# Side-chain swaps in a minibinder against general odorant binding protein 2

The target is general odorant binding protein 2 from Grapholitini.

Target sequence: MALYWMVTVLLVVGGRMVDGTAEVMSLVTAHFGKALEQCREESQLSPEVLDEFHNFWREDFEVVHRELGCAIICMSNKFSLLQDDARMHHDNMHDYILSFPKGDVLSAKMVELIHNCEKQYDDISDDCSRVVKVAACFKVGATQAGIAPEVAMIEAVLEKY

Starting binder sequence: PPSPKARLLFLAAEGFAEQYAELEEELRRSRRGSGRRRRRIRRLMEALRRNYVEFVEIVLNSD

The predicted pose of the binder on its target:
């Protein structure tokens, strides 16, 4: 019936500003996390890295450990998200986020937030140390922008991992 | 209120349907565009479908 279709269109238009972004971040986080176990083994990182990644979005979790930065670099390389200098590849990151349902709403904002965080820590030469600070900065920026995933959603999805 | 898993599945399905249709329309509108642009759109559509199916499987298999 045309009424159902028209209501669906109106909900999409009227809700564009407020819905879907936290859900997209949950999908992106879960997909990115698929590389975690392989990267932990390949980089010979401690098992604590698994818990740190799974707790990344929790408000009470402090993102500080260098090994998490090393894991993020390895995982990013599995998806071709970094340049040779371990900084974000802008076009590849944009396309990666666009490959998720509702990613078109989110991609420009995520790339902007990560880029701005990289600028703040550009003077750190150790890639793992720089990346963990960029990740902590991104978590804060995403939370302030209202695109951080809800913990309940992350827990529901990441329980399988 | 719906569970977190149900909300996630609904929003992912809604996002996939809307975004895939938009990419199909963009591909149709670019019939005279560059081959590089069309290949990128097809690559995105394929990745979007794959990521959607995979997430549904993960969520349905989680407790």
């Amino acid at each position: 019936m045309a009424l159902y279709w028209m209501v669906t269109v109106l909900l999409v238009v009227g809700g564009r500003m407020v819905d879907g972004t936290a859900e997209v971040m949950s999908l992106v986080t879960a997909h990115f996390g698929k590389a975690l176990e392989q990267c932990r083994e390949e980089s010979q990182l401690s098992p604590e890295v698994l818990d740190e990644f799974h707790n990344f979005w929790r408000e009470d979790f402090e993102v500080v450990h260098r090994e998490l930065g090393c894991a993020i670099i390895c995982m990013s390389n599995k998806f071709s998200l970094l340049q040779d200098d371990a900084r974000m590849h802008h076009d590849n990151m944009h396309d990666y986020i666009l490959s998720f349902p509702k990613g078109d709403v989110l991609s420009a904002k995520m790339v902007e937030l990560i880029h701005n965080c990289e600028k703040q820590y550009d003077d750190i030469s150790d890639d793992c140390s720089r990346v963990v600070k960029v990740a902590a900065c991104f978590k804060v920026g995403a939370t302030q922008a209202g695109i951080a995933p809800e913990v309940a959603m992350i827990e529901a999805v990441l329980e399988k991992y | 209120p719906p569970s977190p898993k149900a909300r996630l599945l609904f929003l992912a399905a809604e996002g996939f349907a809307e975004q895939y249709a938009e990419l199909e329309e963009e591909l149709r509108r670019s019939r005279r565009g560059s081959g590089r642009r069309r290949r990128r759109i097809r690559r995105l559509m394929e990745a979007l479908r794959r990521n959607y199916v995979e997430f549904v499987e993960i969520v349905l298999n989680s407790d």

All structures and effects of swaps described here are computed predictions, not measurements.

Candidate 1. Glu14Lys reverses a charge in the binder's first helix, where Glu14 forms a salt bridge with target Lys102. Predicted binding to the target is reduced after the swap. Lys14 finds no steady partner, and the likely cost is trading an attraction to Lys102 for a like charge. The starting design remains the running best.

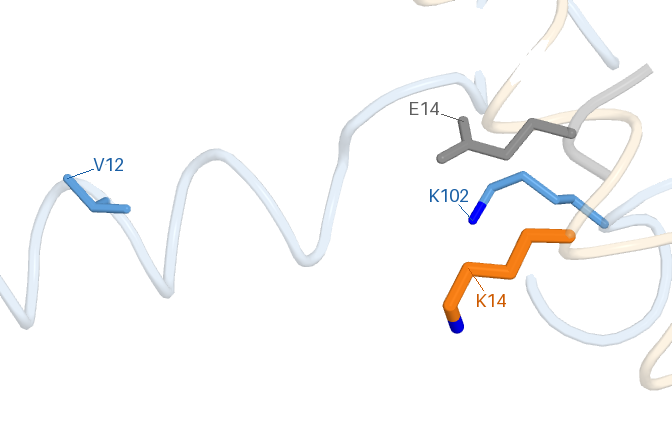
Glu14Lys near target Val12 and Lys102, with the old side chain in gray, the new one in orange and target residues in blue. Only one of the repeated predictions is pictured each time, with dashes for its possible hydrogen bonds; a bond that most other predictions lack is treated as absent in the text.

Candidate 2. Gly15Tyr puts a large ring on the first helix, where glycine only grazes target Pro101 and Lys102. Expected affinity is severely compromised, and Gly15 stays. The variant cannot be placed on the target with confidence, which suggests that the helix lies too close to this target loop to admit a tyrosine.

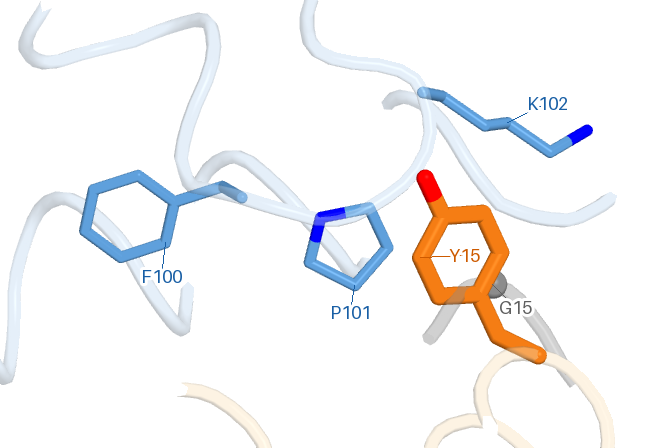
Gly15Tyr with target Phe100, Pro101 and Lys102.

Candidate 3. Leu48Val shortens a second-helix side chain that rests against target Ser99, Phe100 and Pro101. The variant is predicted to bind less favorably than the running best and is dropped. Val48 reaches only Ser99 and the binder shifts, gaining some hydrophobic contacts but losing its salt bridge and backbone hydrogen bond to target Lys102. Leucine's reach probably helps seat the binder on this loop.

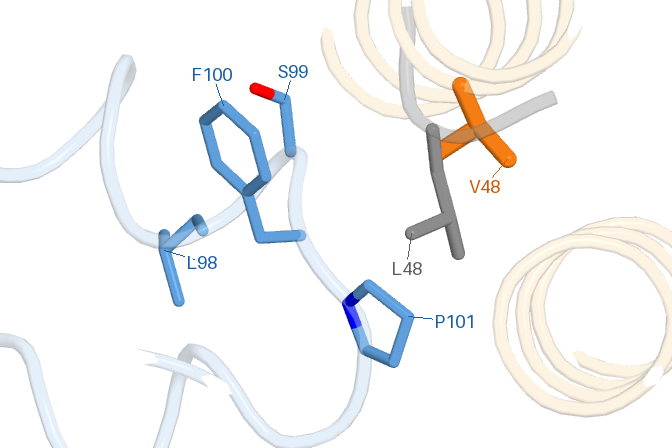
Leu48Val with target Leu98, Ser99, Phe100 and Pro101.

Candidate 4. Arg7Ser trims a first-helix residue that lies against target Met153. The computed binding verdict is steady, and the running best keeps Arg7. Ser7 makes no lasting contact with the target, so the arginine's packing appears to contribute little in this design.

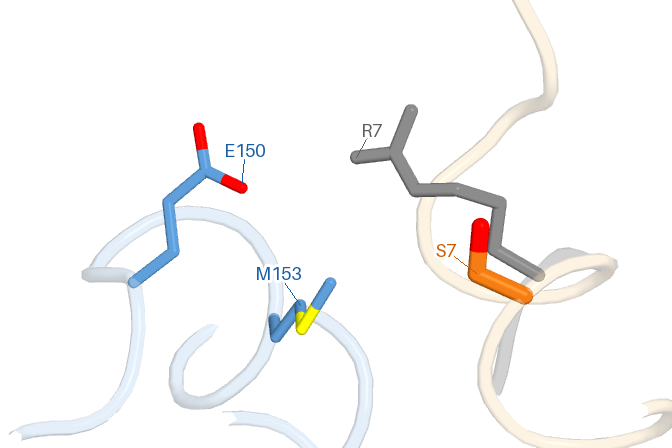
Arg7Ser with target Glu150 and Met153.

Candidate 5. Ala47Tyr enlarges a second-helix residue that just brushes target Ser99. The predicted call is far worse, and the swap is discarded. No reliable arrangement of the complex emerges. Alanine's faint contact may mark a narrow gap between the proteins, with too little room for an aromatic ring.

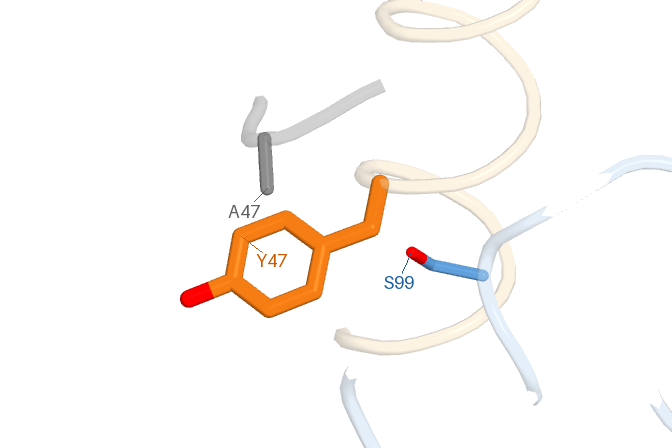
Ala47Tyr with target Ser99.

Candidate 6. Ala12Ser adds a hydroxyl to a first-helix residue in marginal contact with target Pro101. Binding is predicted to improve, and this candidate becomes the running best. Ser12 settles against Pro101, while binder Leu8 gains contact with target Met153. A subtly closer fit may be responsible, since no new hydrogen bond to the target appears.

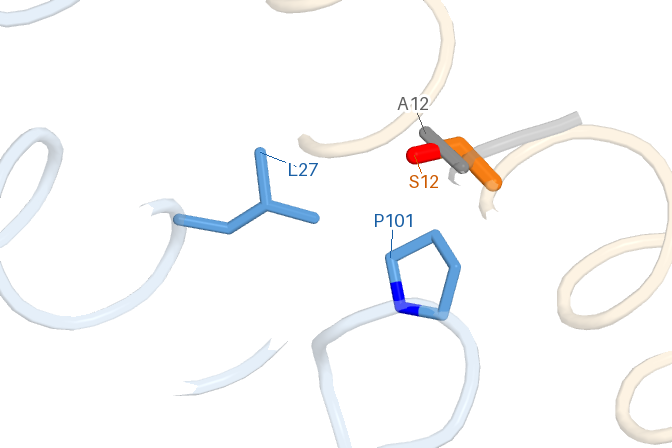
Ala12Ser with target Leu27 and Pro101.

Candidate 7. Glu54Ser removes the second-helix charge that forms a salt bridge with target Lys34. Modelled affinity falls sharply, so Glu54 stays. Ser54 still hydrogen-bonds to Lys34, and the binder gains contacts with target Lys102 and Lys160. The implication is that a short, neutral hydrogen-bonding group cannot stand in for the charge pair.

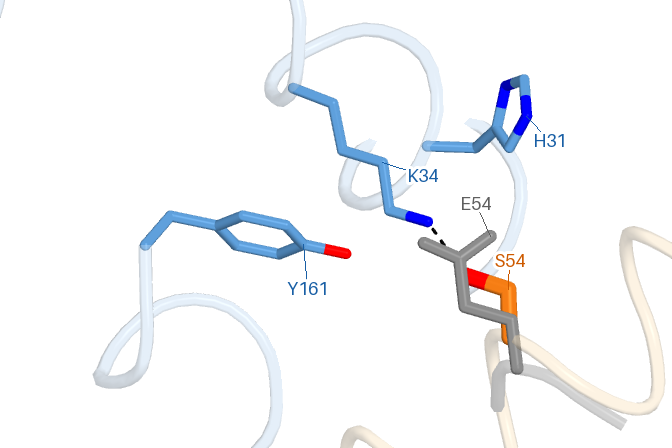
Glu54Ser with target His31, Lys34 and Tyr161.

Candidate 8. Leu48Phe places an aromatic ring where the binder's leucine meets target Ser99, Phe100 and Pro101. The variant's computed binding is less favorable than that of the running best, and it is set aside. Phe48 touches the same residues, but binder Asn51 loses its packing against Phe100 and binder Tyr52 loses Pro101, although binder Phe55 picks up Phe100. The ring seems to crowd its neighbors, with leucine fitting better than either valine or phenylalanine.

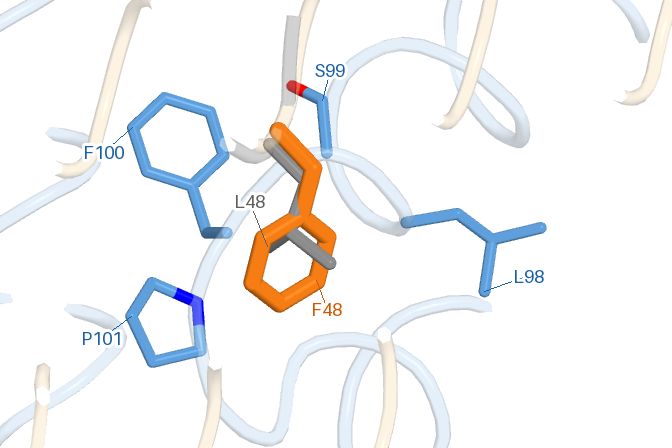
Leu48Phe with target Leu98, Ser99, Phe100 and Pro101.

Candidate 9. Leu44Lys introduces a positive charge at a second-helix position that leans on target Asp95 and Leu98. The verdict on predicted binding is that it worsens, and Leu44 stays. Lys44 forms no stable contact, even with Asp95. The binder shifts, losing the Ser12 contact with target Pro101 and the hydrogen bonds from its Gln19 to the backbone of target Phe100 and Lys102. Leucine's packing probably helps hold that alignment.

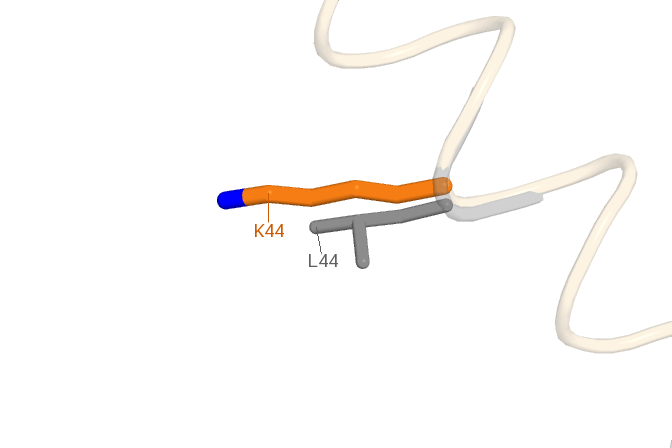
Leu44Lys, with the old binder laid onto the new pose and no target residue close enough to be drawn.

Candidate 10. Leu11Phe enlarges a first-helix side chain that contacts target Glu23 and Lys102. The computed call is better, and Phe11 joins Ser12 in the running best. The ring keeps both contacts and adds target Gly20, Val24 and Leu27. This broader nonpolar coverage apparently outweighs the binder's loss of a hydrogen bond from Gln19 to the target Phe100 backbone and of Leu44's contact with target Leu98.

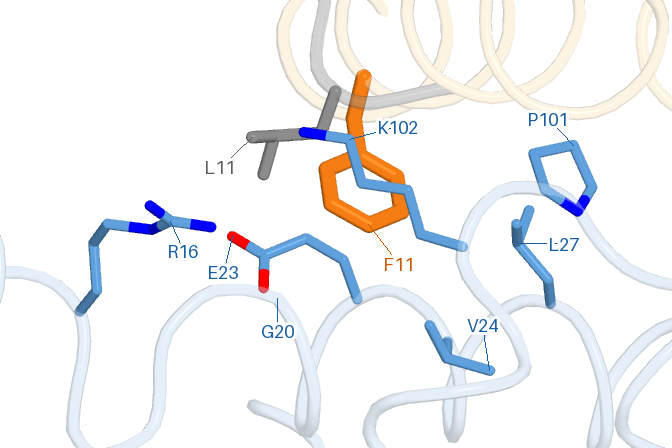
Leu11Phe with target residues including Gly20, Glu23, Val24, Leu27 and Lys102.

Candidate 11. Lys5Met replaces a charged first-helix residue that sits against target Ala156. Modelled binding to the target improves, and Met5 is carried forward. It touches both Ala156 and target Val157, while binder Leu8 gains Val157 and binder Phe55 gains target Tyr161. Although Leu8 loses target Ser26 and binder Phe11 loses target Leu27, an uncharged chain likely suits this hydrophobic patch better.

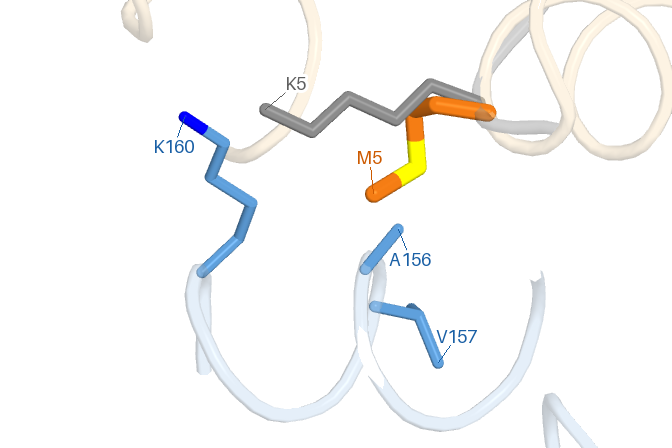
Lys5Met with target Ala156, Val157 and Lys160.

Candidate 12. Leu8Ala cuts back a first-helix residue nestled among target Glu23, Leu27, Met153 and Val157. Predicted affinity is heavily compromised, and Leu8 is retained. Ala8 reaches only Met153, and binder Glu22 ends up near the like charge of target Asp104. Leucine probably fills a space between two target helices that a methyl group leaves mostly empty.

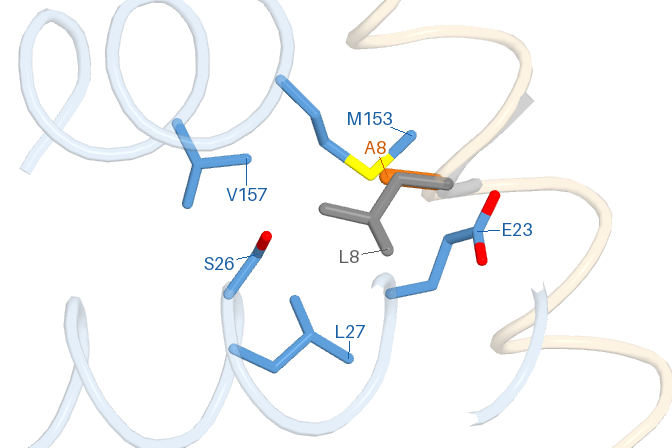
Leu8Ala with target Glu23, Ser26, Leu27, Met153 and Val157.

Candidate 13. Phe11Asp substitutes a short acid for the binder ring covering target Gly20, Glu23, Val24 and Lys102. The variant is expected to bind less favorably than the running best, which keeps Phe11. Asp11 sits close to the negative Glu23, and binder Leu8 and Phe55 both lose target Val157. Charge repulsion and lost packing plausibly share the blame.

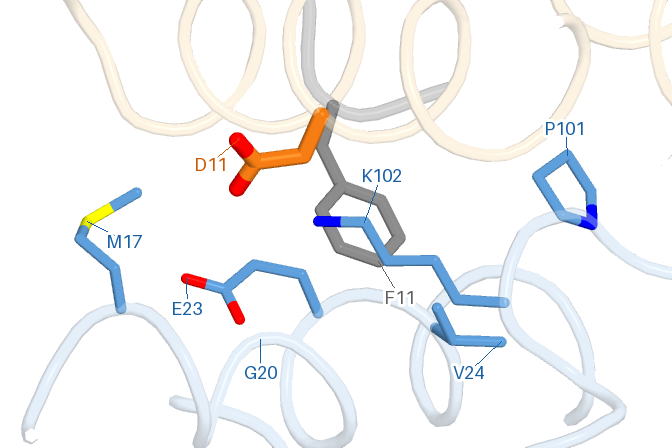
Phe11Asp with target residues including Gly20, Glu23, Val24 and Lys102.

Candidate 14. Ser12Ala restores the binder's original residue where serine now rests on target Pro101. Computed binding holds steady, and the running best keeps Ser12. Ala12 also packs against Pro101 here. With Phe11 and Met5 present the hydroxyl seems dispensable, so the benefit of a swap can depend on the surrounding sequence.

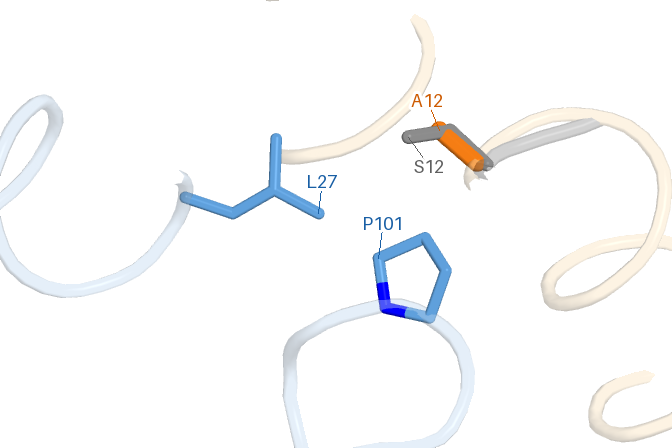
Ser12Ala with target Leu27 and Pro101.

Candidate 15. Leu8Glu brings a negative charge to the binder position that meets target Glu23, Leu27, Met153 and Val157. The modelled call is far worse, and the swap is dropped. Glu8 only skims target Glu23, Ser26, Leu27 and Met153, and binder Phe11 loses target Gly20. Together with the alanine result, this suggests that the site needs both bulk and nonpolar character.

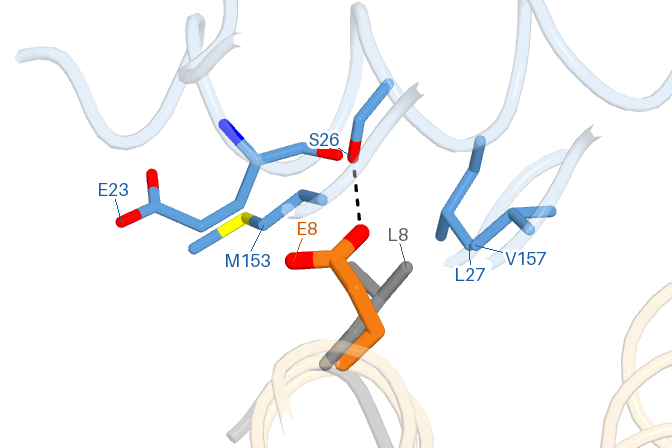
Leu8Glu with target Glu23, Ser26, Leu27, Met153 and Val157.

Candidate 16. Arg40Leu exchanges the second-helix arginine that pairs with target Asp95 for a hydrophobic residue. Binding to the target is expected to weaken, and Arg40 stays. Leu40 has no consistent partner and no other contacts change, making the missing salt bridge the simplest explanation.

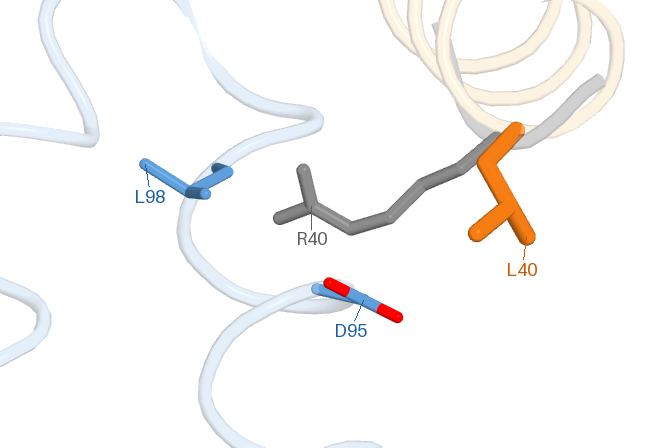
Arg40Leu with target Asp95 and Leu98.

Candidate 17. Asn51Glu alters a second-helix residue that hydrogen-bonds to target His31 and to both the side chain and backbone of target Ser99, while lying against target Phe100. Computed affinity drops steeply, and Asn51 is kept. The variant's position on the target is uncertain. Glutamate is longer, is charged and lacks the amide's hydrogen-bond donor, so it probably cannot sustain this network.

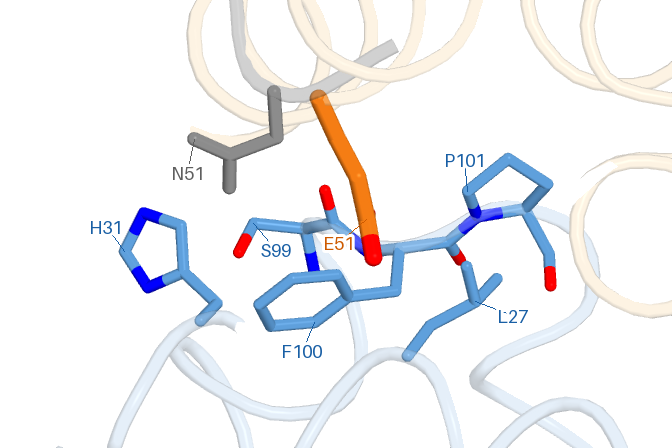
Asn51Glu, with the variant laid onto the earlier design's pose beside target Leu27, His31, Ser99, Phe100 and Pro101.

Candidate 18. Ser12Arg installs a long, charged side chain where the binder's serine meets target Pro101. The variant is predicted to bind far less favorably than the running best and is discarded. It yields no dependable binding geometry. Since alanine and serine both fit, the likely problem is too much bulk in a tight space, perhaps compounded by the charge.

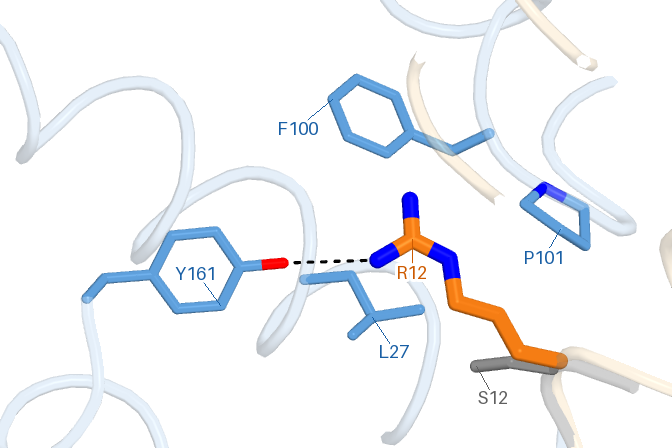
Ser12Arg with target Leu27, Phe100, Pro101 and Tyr161.

Candidate 19. Ala47Ser adds a hydroxyl to the binder residue that lightly touches target Ser99. The predicted binding verdict is essentially unchanged, and Ala47 stays. Ser47 makes the same glancing contact, consistent with a position that accepts small residues but has no room for tyrosine.

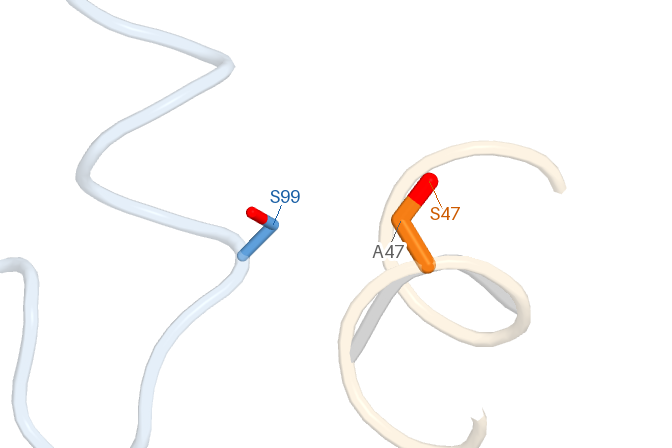
Ala47Ser with target Ser99.

The best design overall carries Lys5Met + Leu11Phe + Ala12Ser. It is predicted to bind far better than the starting design, and its interface is modelled with confidence.

Final binder sequence: PPSPMARLLFFSAEGFAEQYAELEEELRRSRRGSGRRRRRIRRLMEALRRNYVEFVEIVLNSD

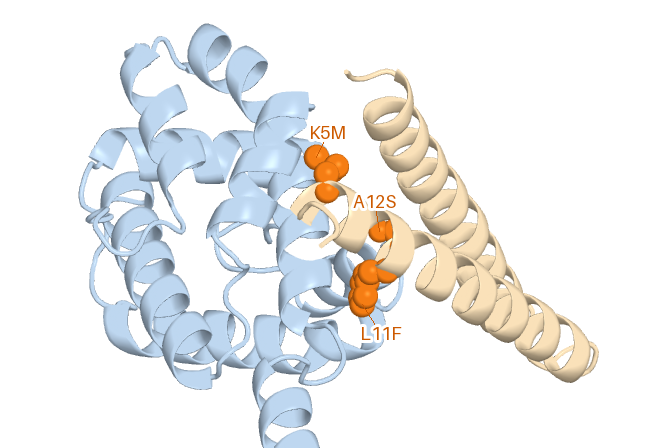
The whole final complex, with the target in pale blue, the binder in pale orange and the side chains that differ from the start as orange spheres.

Against this target, the predictions favor substantial nonpolar side chains along the binder's first helix. Met5 covers target Ala156 and Val157, Leu8 spans the target helices bearing Leu27 and Met153, and Phe11 spreads over target Gly20, Glu23 and Val24. On the binder's second helix, leucine is preferred at position 44, beside target Asp95, and at position 48, against target Ser99 to Pro101.

The favored polar contacts are specific: binder Asn51 hydrogen-bonded to target His31 and Ser99, and salt bridges from binder Glu54 to target Lys34 and from binder Arg40 to target Asp95. Glutamate is also preferred to lysine at binder position 14 in the starting design, though its salt bridge is not among the final contacts.

The predictions favor keeping binder positions 12, 15 and 47 small, with alanine or serine at 12 and 47 and glycine at 15. The changes to avoid in the binder are bulk at those sites, acids at 8, 11 or 51, lysine at 44, shrinking Leu8, resizing Leu48 and removing the charge at 40 or 54.